Target, a response regulator from Natrialbaceae (possibly just one domain of it): MSPDHGADPSTVLLIEDNPGDVHLMREGLEKSSVDSTVTVVTDGEAALDYVSQCDVSDSESMPDLVFLDLNLPKANGRTVLEAIEREPRLRSVPVIICSSSKSPDDIRETAELGADGYHIKPVDPNEYISLVRTIAESVSDTGRIPPGEHSAADPVE

Starting design, a 65-residue minibinder: SEERRRRRRYRKLIEEIMEYYEKRGGDEEEVKRVLFILRYIGEHSKDDRRVYERIMRRFEARMRR

Predicted complex (target, then binder):
Amino acid sequence: MSPDHGADPSTVLLIEDNPGDVHLMREGLEKSSVDSTVTVVTDGEAALDYVSQCDVSDSESMPDLVFLDLNLPKANGRTVLEAIEREPRLRSVPVIICSSSKSPDDIRETAELGADGYHIKPVDPNEYISLVRTIAESVSDTGRIPPGEHSAADPVE
Amino acid sequence: SEERRRRRRYRKLIEEIMEYYEKRGGDEEEVKRVLFILRYIGEHSKDDRRVYERIMRRFEARMRR
């Protein structure tokens, strides 16, 4: 089954300030079957600025997939998630939380806010790379978003 | 050469990771994650193993302070 969605490469937005995590995530995307262009945003204020550009510009670089860390400097990841969910142009874009937090409250609250999946950052770099590859391939191949710690589908209604 | 540029990129990345964790600090789980990441990067950098090992020892010592 071919993972190719079309002629143009997918745009993946990584909202992550940890350079080690960014490196592993880039490697996961590079090892995937998905042809992607990666944009990295490294703090919460920059992420909010990115979202507001989508609101006021006819940007051709709208992301097809967002990875969001909850632990960001300057503004936290929940605030960024709320902004993404309020932006009409981003409403259909899958948002995957990738976080070190195992907190049940974090998992539940991000699901309620509209995140499409929640994955705990693996300690093992190879597992981390594989996780990112698998998520990207699943979204590209089927449009299905692996929910991870979000065990249920979106709420009814 | 291509190899020389690759080695410089990986050394720069290692320094960036170390600076990130030195500024932020971290609990035992975060320190474990960073050490695994640095080991992974070092193994794939094709850099001189002695240089990599010296950098890692200095980082581990600073994290214990």
């Amino acid at each position: 089954m071919s993972p190719d969605h079309g002629a143009d490469p997918s745009t993946v937005l990584l909202i992550e300030d940890n350079p080690g995590d960014v490196h592993l995530m880039r490697e996961g995307l590079e090892k995937s079957s998905v042809d992607s262009t990666v944009t990295v945003v490294t703090d919460g204020e920059a992420a909010l600025d990115y979202v507001s550009q989508c609101d006021v510009s006819d940007s051709e670089s709208m992301p097809d997939l967002v990875f969001l860390d909850l632990n960001l400097p300057k503004a936290n990841g929940r605030t960024v998630l709320e902004a993404i969910e309020r932006e009409p142009r981003l409403r259909s874009v899958p948002v995957i939380i990738c976080s070190s937090s195992k907190s049940p409250d974090d998992i539940r609250e991000t699901a309620e806010l509209g995140a499409d999946g929640y994955h705990i950052k693996p300690v093992d770099p190879n597992e981390y790379i594989s996780l990112v590859r698998t998520i990207a391939e699943s979204v590209s191949d089927t449009g299905r978003i692996p929910p991870g710690e979000h065990s249920a589908a979106d709420p009814v209604e | 050469s291509e190899e020389r540029r690759r080695r410089r990129r990986y050394r720069k990345l290692i320094e960036e990771i170390m600076e990130y964790y030195e500024k932020r600090g971290g609990d035992e789980e975060e320190v474990k994650r960073v050490l695994f990441i640095l080991r992974y990067i070092g193994e794939h950098s094709k850099d001189d193993r002695r240089v990599y090992e010296r950098i890692m020892r200095r980082f581990e010592a600073r994290m214990r302070r």

The site includes target residues D17 to D21, H23, L24 and E27, along with N71 and a stretch from K121 to I129. Binder helix 1 lies against target D17 to G20, while helix 2 reaches across target G20 and L24 to V123 and P125. All structures and outcomes here are computed: each verdict comes from how a prediction rates the interface, with no lab measurement behind it.

## Step 1: Y20R, E29V, E30L, Y40M

Binder Y20 hydrogen-bonds to target D17 and lies against N18 and P19. Binder E29 pairs with target K102, and binder E30 grazes target N18 and S100. Binder Y40 covers target L24, P125 and I129 and hydrogen-bonds to E27.

The variant comes out far behind in the prediction, with no reliable placement on the target. Losing both tyrosine rings is a plausible cause, though the edits cannot be separated.

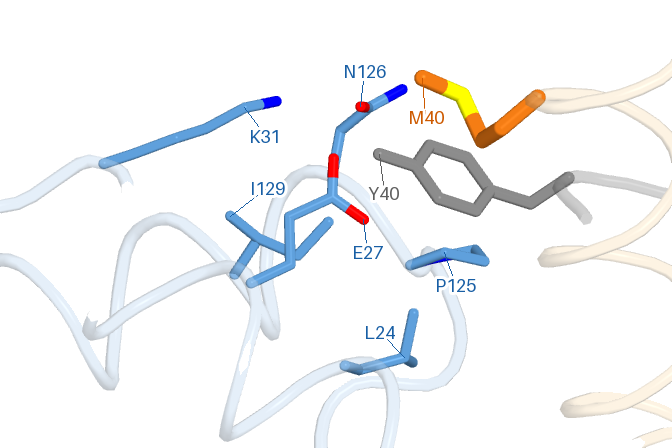
Y40M, overlaid on the earlier pose near target L24, E27 and P125, with the old side chain gray, the new one orange and target residues blue. Dashes in these pictures mark polar contacts in a single prediction; the description keeps to bonds found in a majority of the models.

## Step 2: F36A, H44R

Binder F36 rests on target V123 and P125, while binder H44 has no lasting contact.

The predicted effect is positive, and both edits enter the running best. Binder A36 still touches target P125, although binder K32 loses target V123 and binder R44 sits near the like charge of target K31. These contacts do not explain the gain. A smaller residue at 36 might let the helix settle better, but neither edit is tested alone.

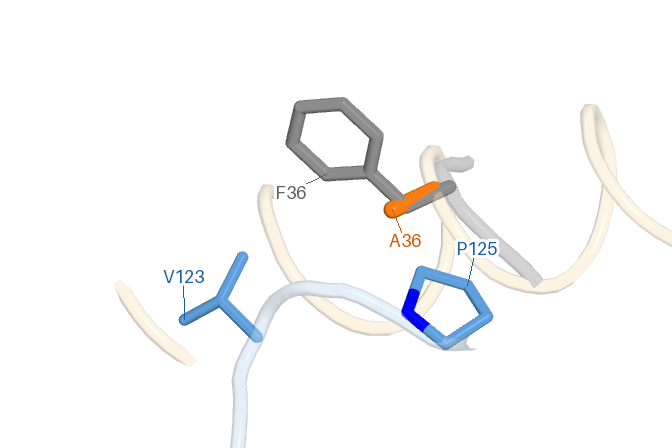
F36A beside target V123 and P125.

## Step 3: Y20H, Y40K

Binder Y20 sits on target D17, N18 and P19, and binder Y40 spans target L24, E27, P125 and I129.

This design is expected to be a much weaker binder than the running best. Binder H20 keeps the tyrosine's partners and adds a hydrogen bond to the target D17 backbone. Binder K40 touches target P125 and bonds to N126, but gives up L24, E27 and I129. That points to position 40, where a flexible, charged chain probably covers the nonpolar patch poorly.

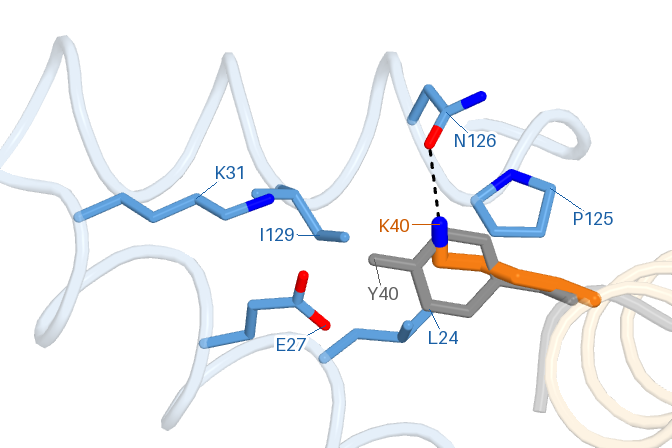
Y40K among target L24, E27, P125, N126 and I129.

## Step 4: V34E, I37F

Binder V34 makes no consistent contact, and binder I37 sits against target G20 and L24.

The pair falls far behind in the prediction. Binder F37 adds target H23 to those partners, and binder E34 skims target N18. Elsewhere, binder E29 loses target K102, binder E30 loses a hydrogen bond to target S100, and binder Y40 no longer leans on target E27. The larger ring may shift the helix in this background, but the new acid could also matter.

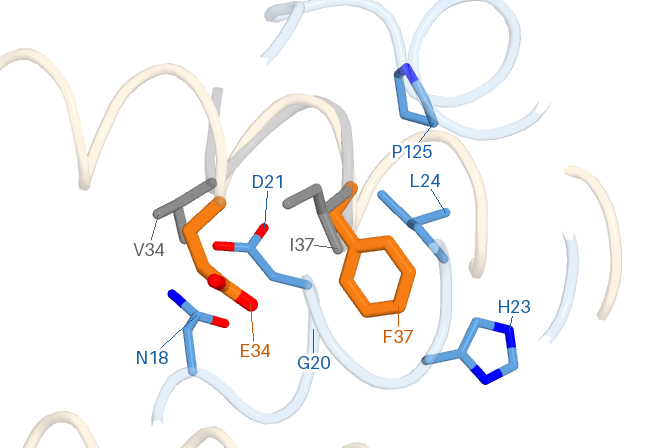
I37F and V34E near target N18, G20, H23 and L24.

## Step 5: I17L, Y20S, A36E, Y40R

In helix 1, I17 touches target P19 and G20, and Y20 bonds to target D17. In helix 2, A36 and Y40 both meet target P125.

The predicted effect is strongly negative, and the pose is too uncertain to read. Removing both rings while putting charges beside a proline probably costs much of the nonpolar contact.

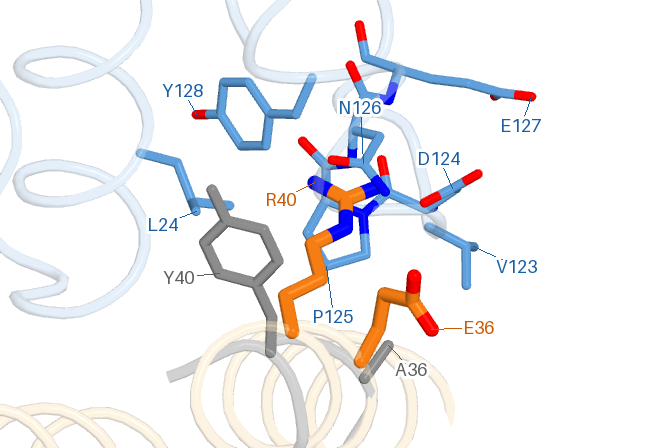
Y40R and A36E, overlaid on the earlier pose near target L24, V123 and P125.

## Step 6: I17V, M18A, K32R, M63I

Binder I17 contacts target P19 and G20, and binder K32 only brushes target V123. Binder M18 and M63 have no regular partners on the target.

The result is a weaker predicted binder. Binder V17 keeps target P19 but no longer reaches G20, and the other positions touch no more than before. The shorter side chain may leave a gap here, or the methionine edits may disturb the binder's own packing.

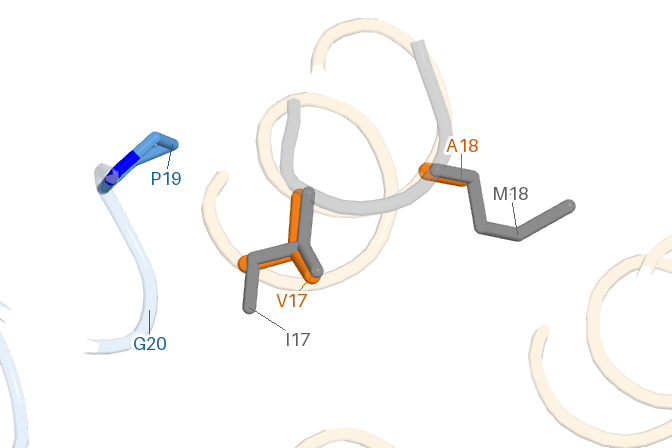
I17V and M18A, with target P19 and G20.

## Step 7: Y20F, R33S

The hydroxyl of binder Y20 bonds to target D17. Binder R33 forms a salt bridge with target D21 and runs along K121, P122 and V123.

The prediction puts this variant far behind. Binder F20 keeps the ring contacts without the hydrogen bond, and binder S33 hardly reaches target V123. Binder R24 and E30 also lose their bonds to target N71 and S100. Each edit removes the partner of a target aspartate, which likely explains the drop.

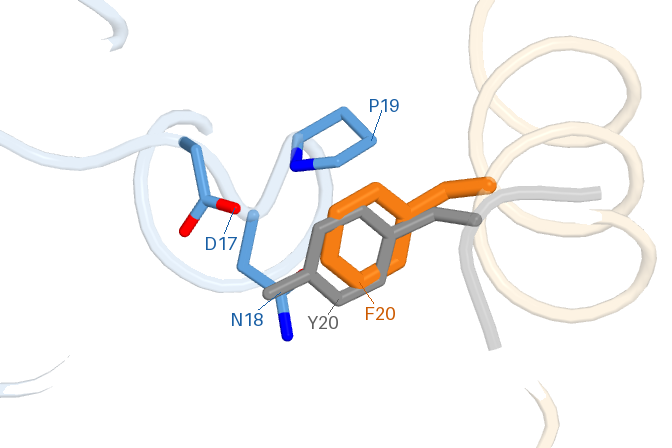
Y20F against target D17, N18 and P19.

## Step 8: I17E, R24Q, R33K, A36M

Binder I17 lies on target P19 and G20, and binder A36 on target P125. Binder R24 and R33 form salt bridges with target D17 and D21, respectively, and R24 also bonds to target N71.

Much weaker binding is expected, and no dependable complex emerges. A glutamate facing nonpolar surface, combined with one less positive charge near the aspartates, may be responsible.

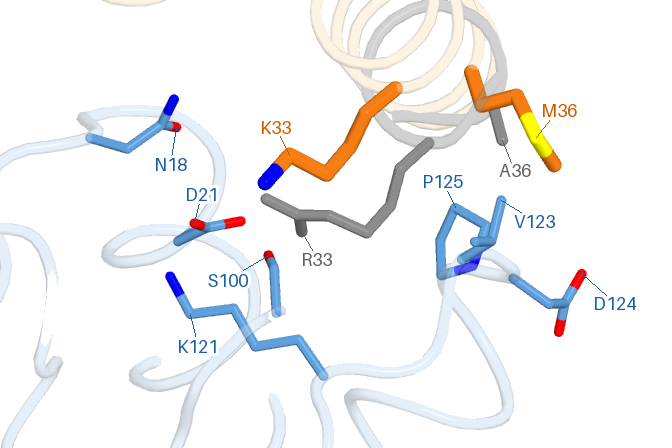
R33K and A36M near target D21, K121, V123 and P125.

## Step 9: Y10F, I41V

Both old residues meet target H23, binder Y10 lightly and binder I41 more fully.

The predicted effect is negative. Binder F10 makes the same glancing contact, while binder V41 now only grazes the histidine. The lost methyl group at 41 is the likelier cause, since that is where the contact changes.

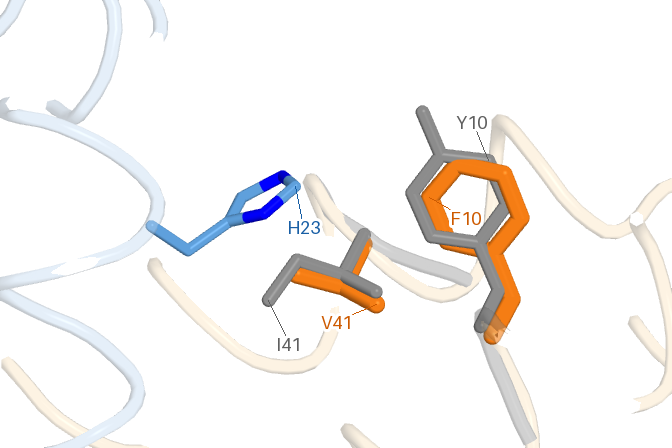
I41V and Y10F around target H23.

## Step 10: Y10Q, Y20K, I37W, Y40N

Binder Y10 brushes target H23, and binder Y20 holds target D17. Binder I37 and Y40 share target L24.

This set lands far behind, and the prediction cannot dock it with confidence. The tyrosines give way to polar chains while a very large ring enters at 37, so lost packing and crowding are both possible.

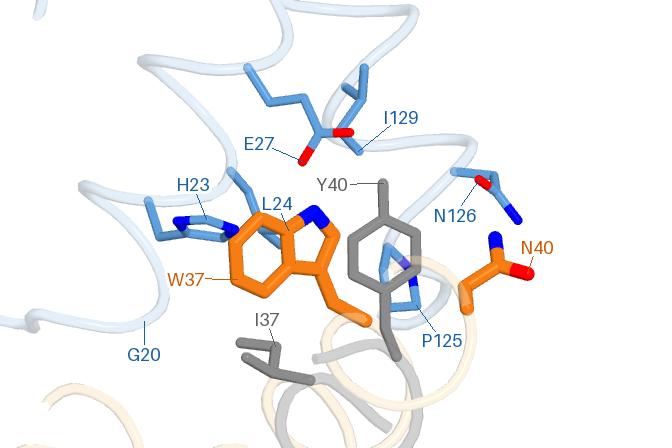
Y40N and I37W, overlaid on the earlier pose near target G20, L24, E27 and P125.

## Step 11: I37T, Y40I

Binder I37 covers target G20 and L24, next to binder Y40 on target L24, E27, P125 and I129.

The expected result is a far weaker binder with no trustworthy pose. Both replacements are smaller and probably leave the surface around target L24 underfilled. Isoleucine also cannot hydrogen-bond to target E27.

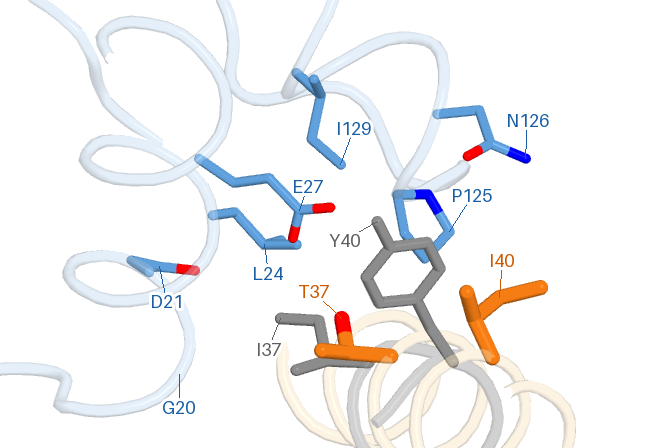
Y40I and I37T near target G20, L24, E27 and P125.

## Step 12: I17R, E30R

Binder I17 rests against target P19 and G20, and binder E30 accepts a hydrogen bond from target S100.

The predicted effect is large and negative, leaving the binder's position unresolved. Although the target is acidic nearby, arginine at 17 would put a bulky, charged group against nonpolar surface. The charge reversal at 30 may contribute too.

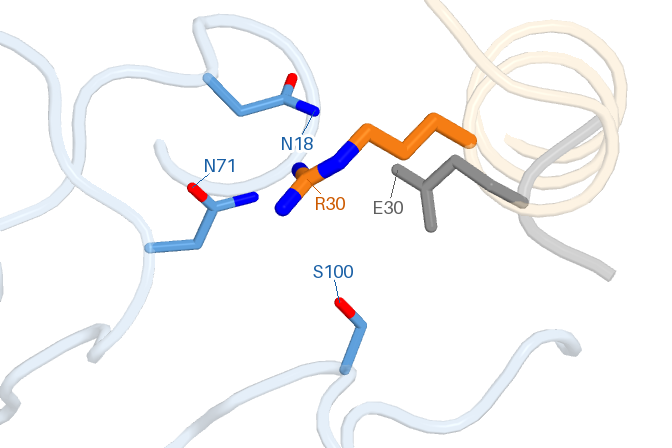
E30R near target N18, N71 and S100.

## Step 13: I17V, R33Y

Binder I17 touches target P19 and G20, and binder R33 pairs with target D21.

Together the edits come out far behind in the prediction. Binder V17 retains only target P19. Binder Y33 touches target V123 and hydrogen-bonds to D21, but cannot form a salt bridge. The binder's links to target N71, S100 and K102 also disappear. A neutral ring may be a poor substitute for arginine beside this aspartate.

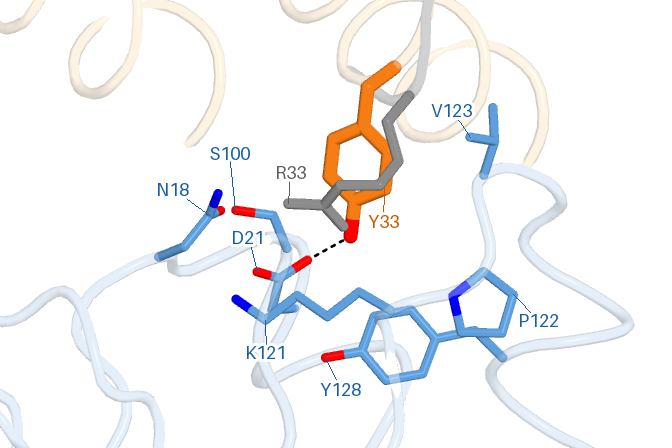
R33Y beside target D21, K121 and V123.

## Step 14: E16P, E30N

Binder E16 leans on target P19, and binder E30 bonds to target S100.

The variant trails the running best in the prediction. Binder P16 still meets target P19, but binder N30 finds no stable partner. Binder L13 loses target P19, and the links to target N71 and K102 go, while binder R33 gains a bond to the target P122 backbone. Proline lacks the amide hydrogen a helix relies on, so it may distort helix 1.

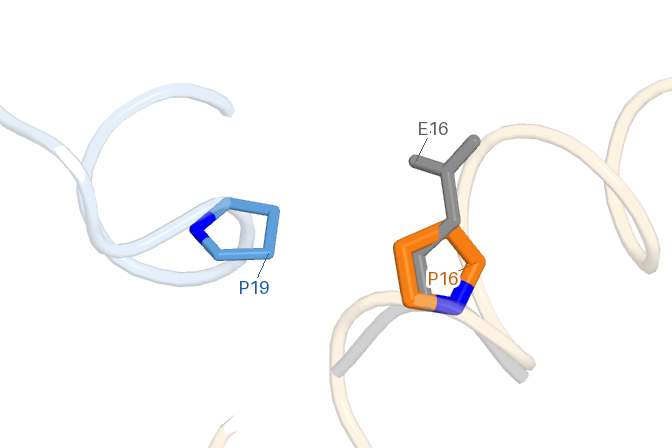
E16P next to target P19.

## Step 15: I17T, E30D, I37N, I41T

Binder I17, I37 and I41 supply nonpolar contact with target P19, G20, H23 and L24. Binder E30 bonds to target S100.

Predicted binding is much weaker. Binder T17 bonds to the target G20 backbone, binder T41 to target H23, and binder D30 still to target S100. Binder N37 shifts toward target P125, while binder Y40 loses target L24 and its bond to E27. The new hydrogen bonds apparently do not make up for the displaced nonpolar packing.

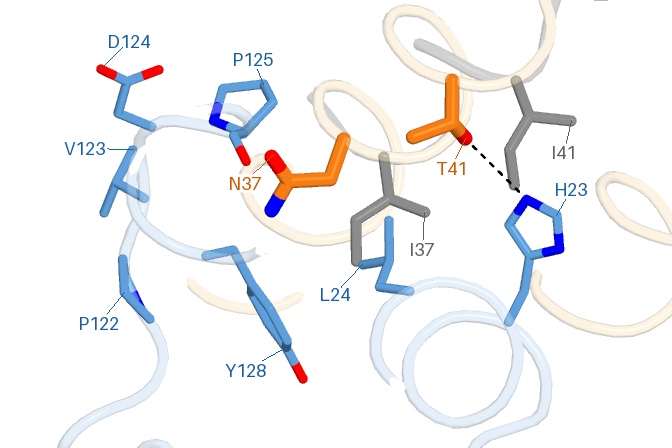
I37N and I41T near target H23, L24 and P125.

## Step 16: A36I, I41E

Binder A36 touches target P125, and binder I41 touches target H23.

The prediction places the variant far behind and yields no convincing pose. A branched side chain may crowd position 36, and a glutamate at 41 could be repelled by target E27.

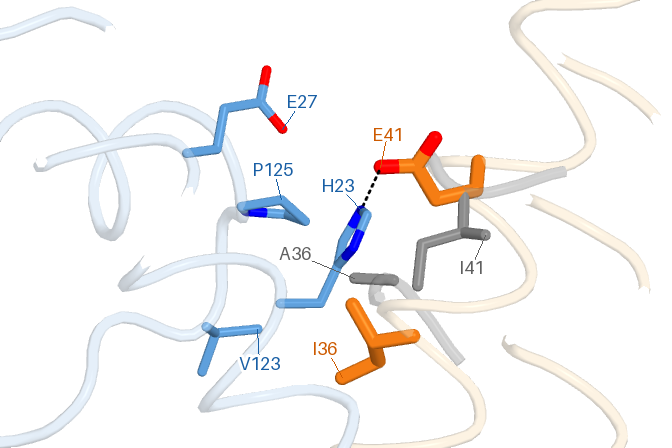
A36I and I41E near target H23, E27, V123 and P125.

## Step 17: R33Y, Y40H

Binder R33 holds the salt bridge to target D21, and binder Y40 bridges target L24, E27, P125 and I129.

A weaker binder is expected. Binder Y33 again hydrogen-bonds to target D21. Binder H40 keeps target P125 and the bond to E27 but loses L24 and I129, and the links to target N71 and K102 also go. The smaller ring seems to cover tyrosine's polar role better than its packing role, though R33Y may share the cost.

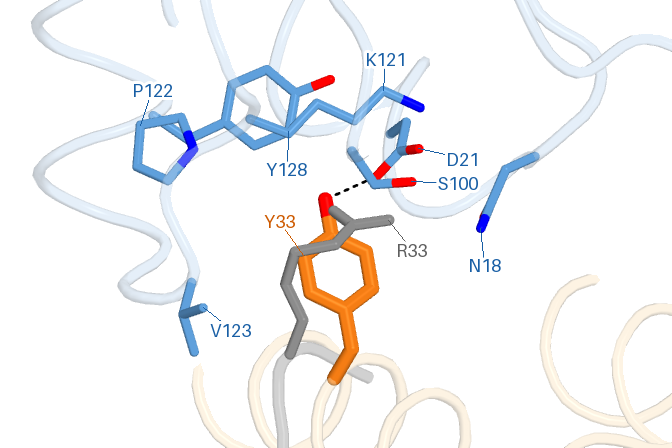
R33Y among target D21, K121, P122 and V123.

## Step 18: Y10R, E16A, I37M, Y40M

Binder Y10 skims target H23, and binder E16 touches target P19. Binder I37 and Y40 cover the target from G20 and L24 across to E27, P125 and I129.

This combination comes out behind in the prediction. Binder A16 and M37 keep their predecessors' contacts, while binder R10 has none that persist. Binder M40 holds target P125 and I129 but loses L24 and E27, suggesting that methionine does only part of tyrosine's job.

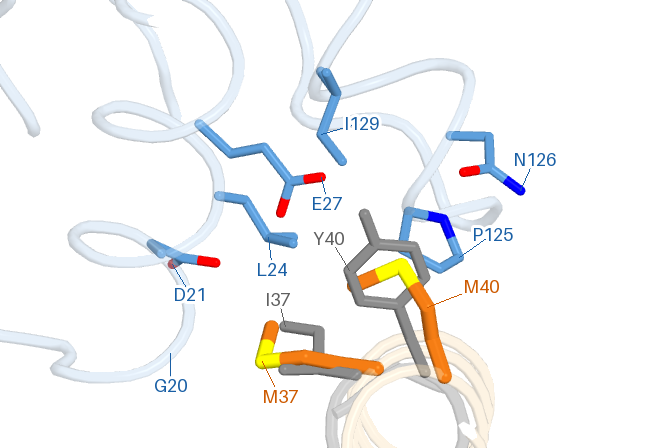
Y40M and I37M near target G20, L24, E27, P125 and I129.

## Step 19: I17V, E28K, V34E, I37F

Binder I17 meets target P19 and G20, and binder I37 meets target G20 and L24. Neither binder E28 nor V34 has a steady partner.

The design comes out ahead in the prediction and becomes the running best. Binder F37 spans target G20, H23 and L24, while binder V17 keeps only target P19. Binder A36 moves from target P125 to V123, and the links to target S100 and K102 are lost. Binder K28 and E34 make no lasting contact.

V34E and I37F fare badly in step 4, so adding I17V and E28K is what changes the result. Perhaps the smaller valine makes room for phenylalanine over target G20, or the lysine offsets the added acid. The contacts do not settle it.

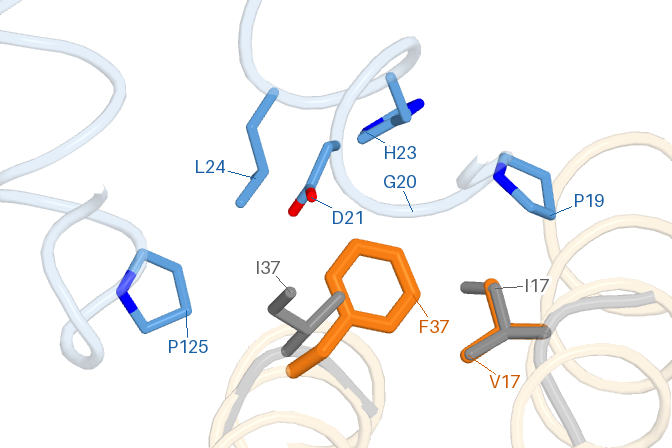
I37F and I17V against target P19, G20, H23 and L24.

## The resulting design

The overall best carries F36A and H44R from step 2, plus I17V, E28K, V34E and I37F from step 19. It has a confidently modelled interface and comes out far ahead of the start in the prediction.

Final sequence: SEERRRRRRYRKLIEEVMEYYEKRGGDKEEVKRELAFLRYIGERSKDDRRVYERIMRRFEARMRR

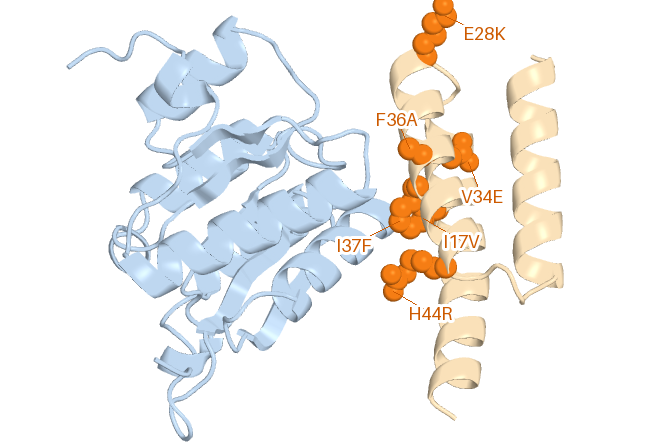
The final complex, with the target pale blue, the binder pale orange and the side chains that differ from the start as orange spheres.

The predictions favor a nonpolar center with polar partners around it, although every step combines edits and single-position preferences remain inferences. Binder L13, E16 and V17 surround target P19, and binder F37 covers target G20, H23 and L24. Positions 17 and 37 suit hydrophobic side chains, probably best chosen together. Alanine is enough at binder position 36.

Tyrosine is favored at binder positions 20 and 40, where the rings cover target P19 and the L24, P125 and I129 patch while the hydroxyls reach target D17 and E27. Arginines at binder 24 and 33 pair with target D17 and D21, and binder Y21 bonds to target N18. The links to target S100 and K102 appear dispensable.

The predictions disfavor combinations that replace binder Y20, R33 or Y40, put polar or charged side chains at 17, 37 or 41, or place a proline within helix 1.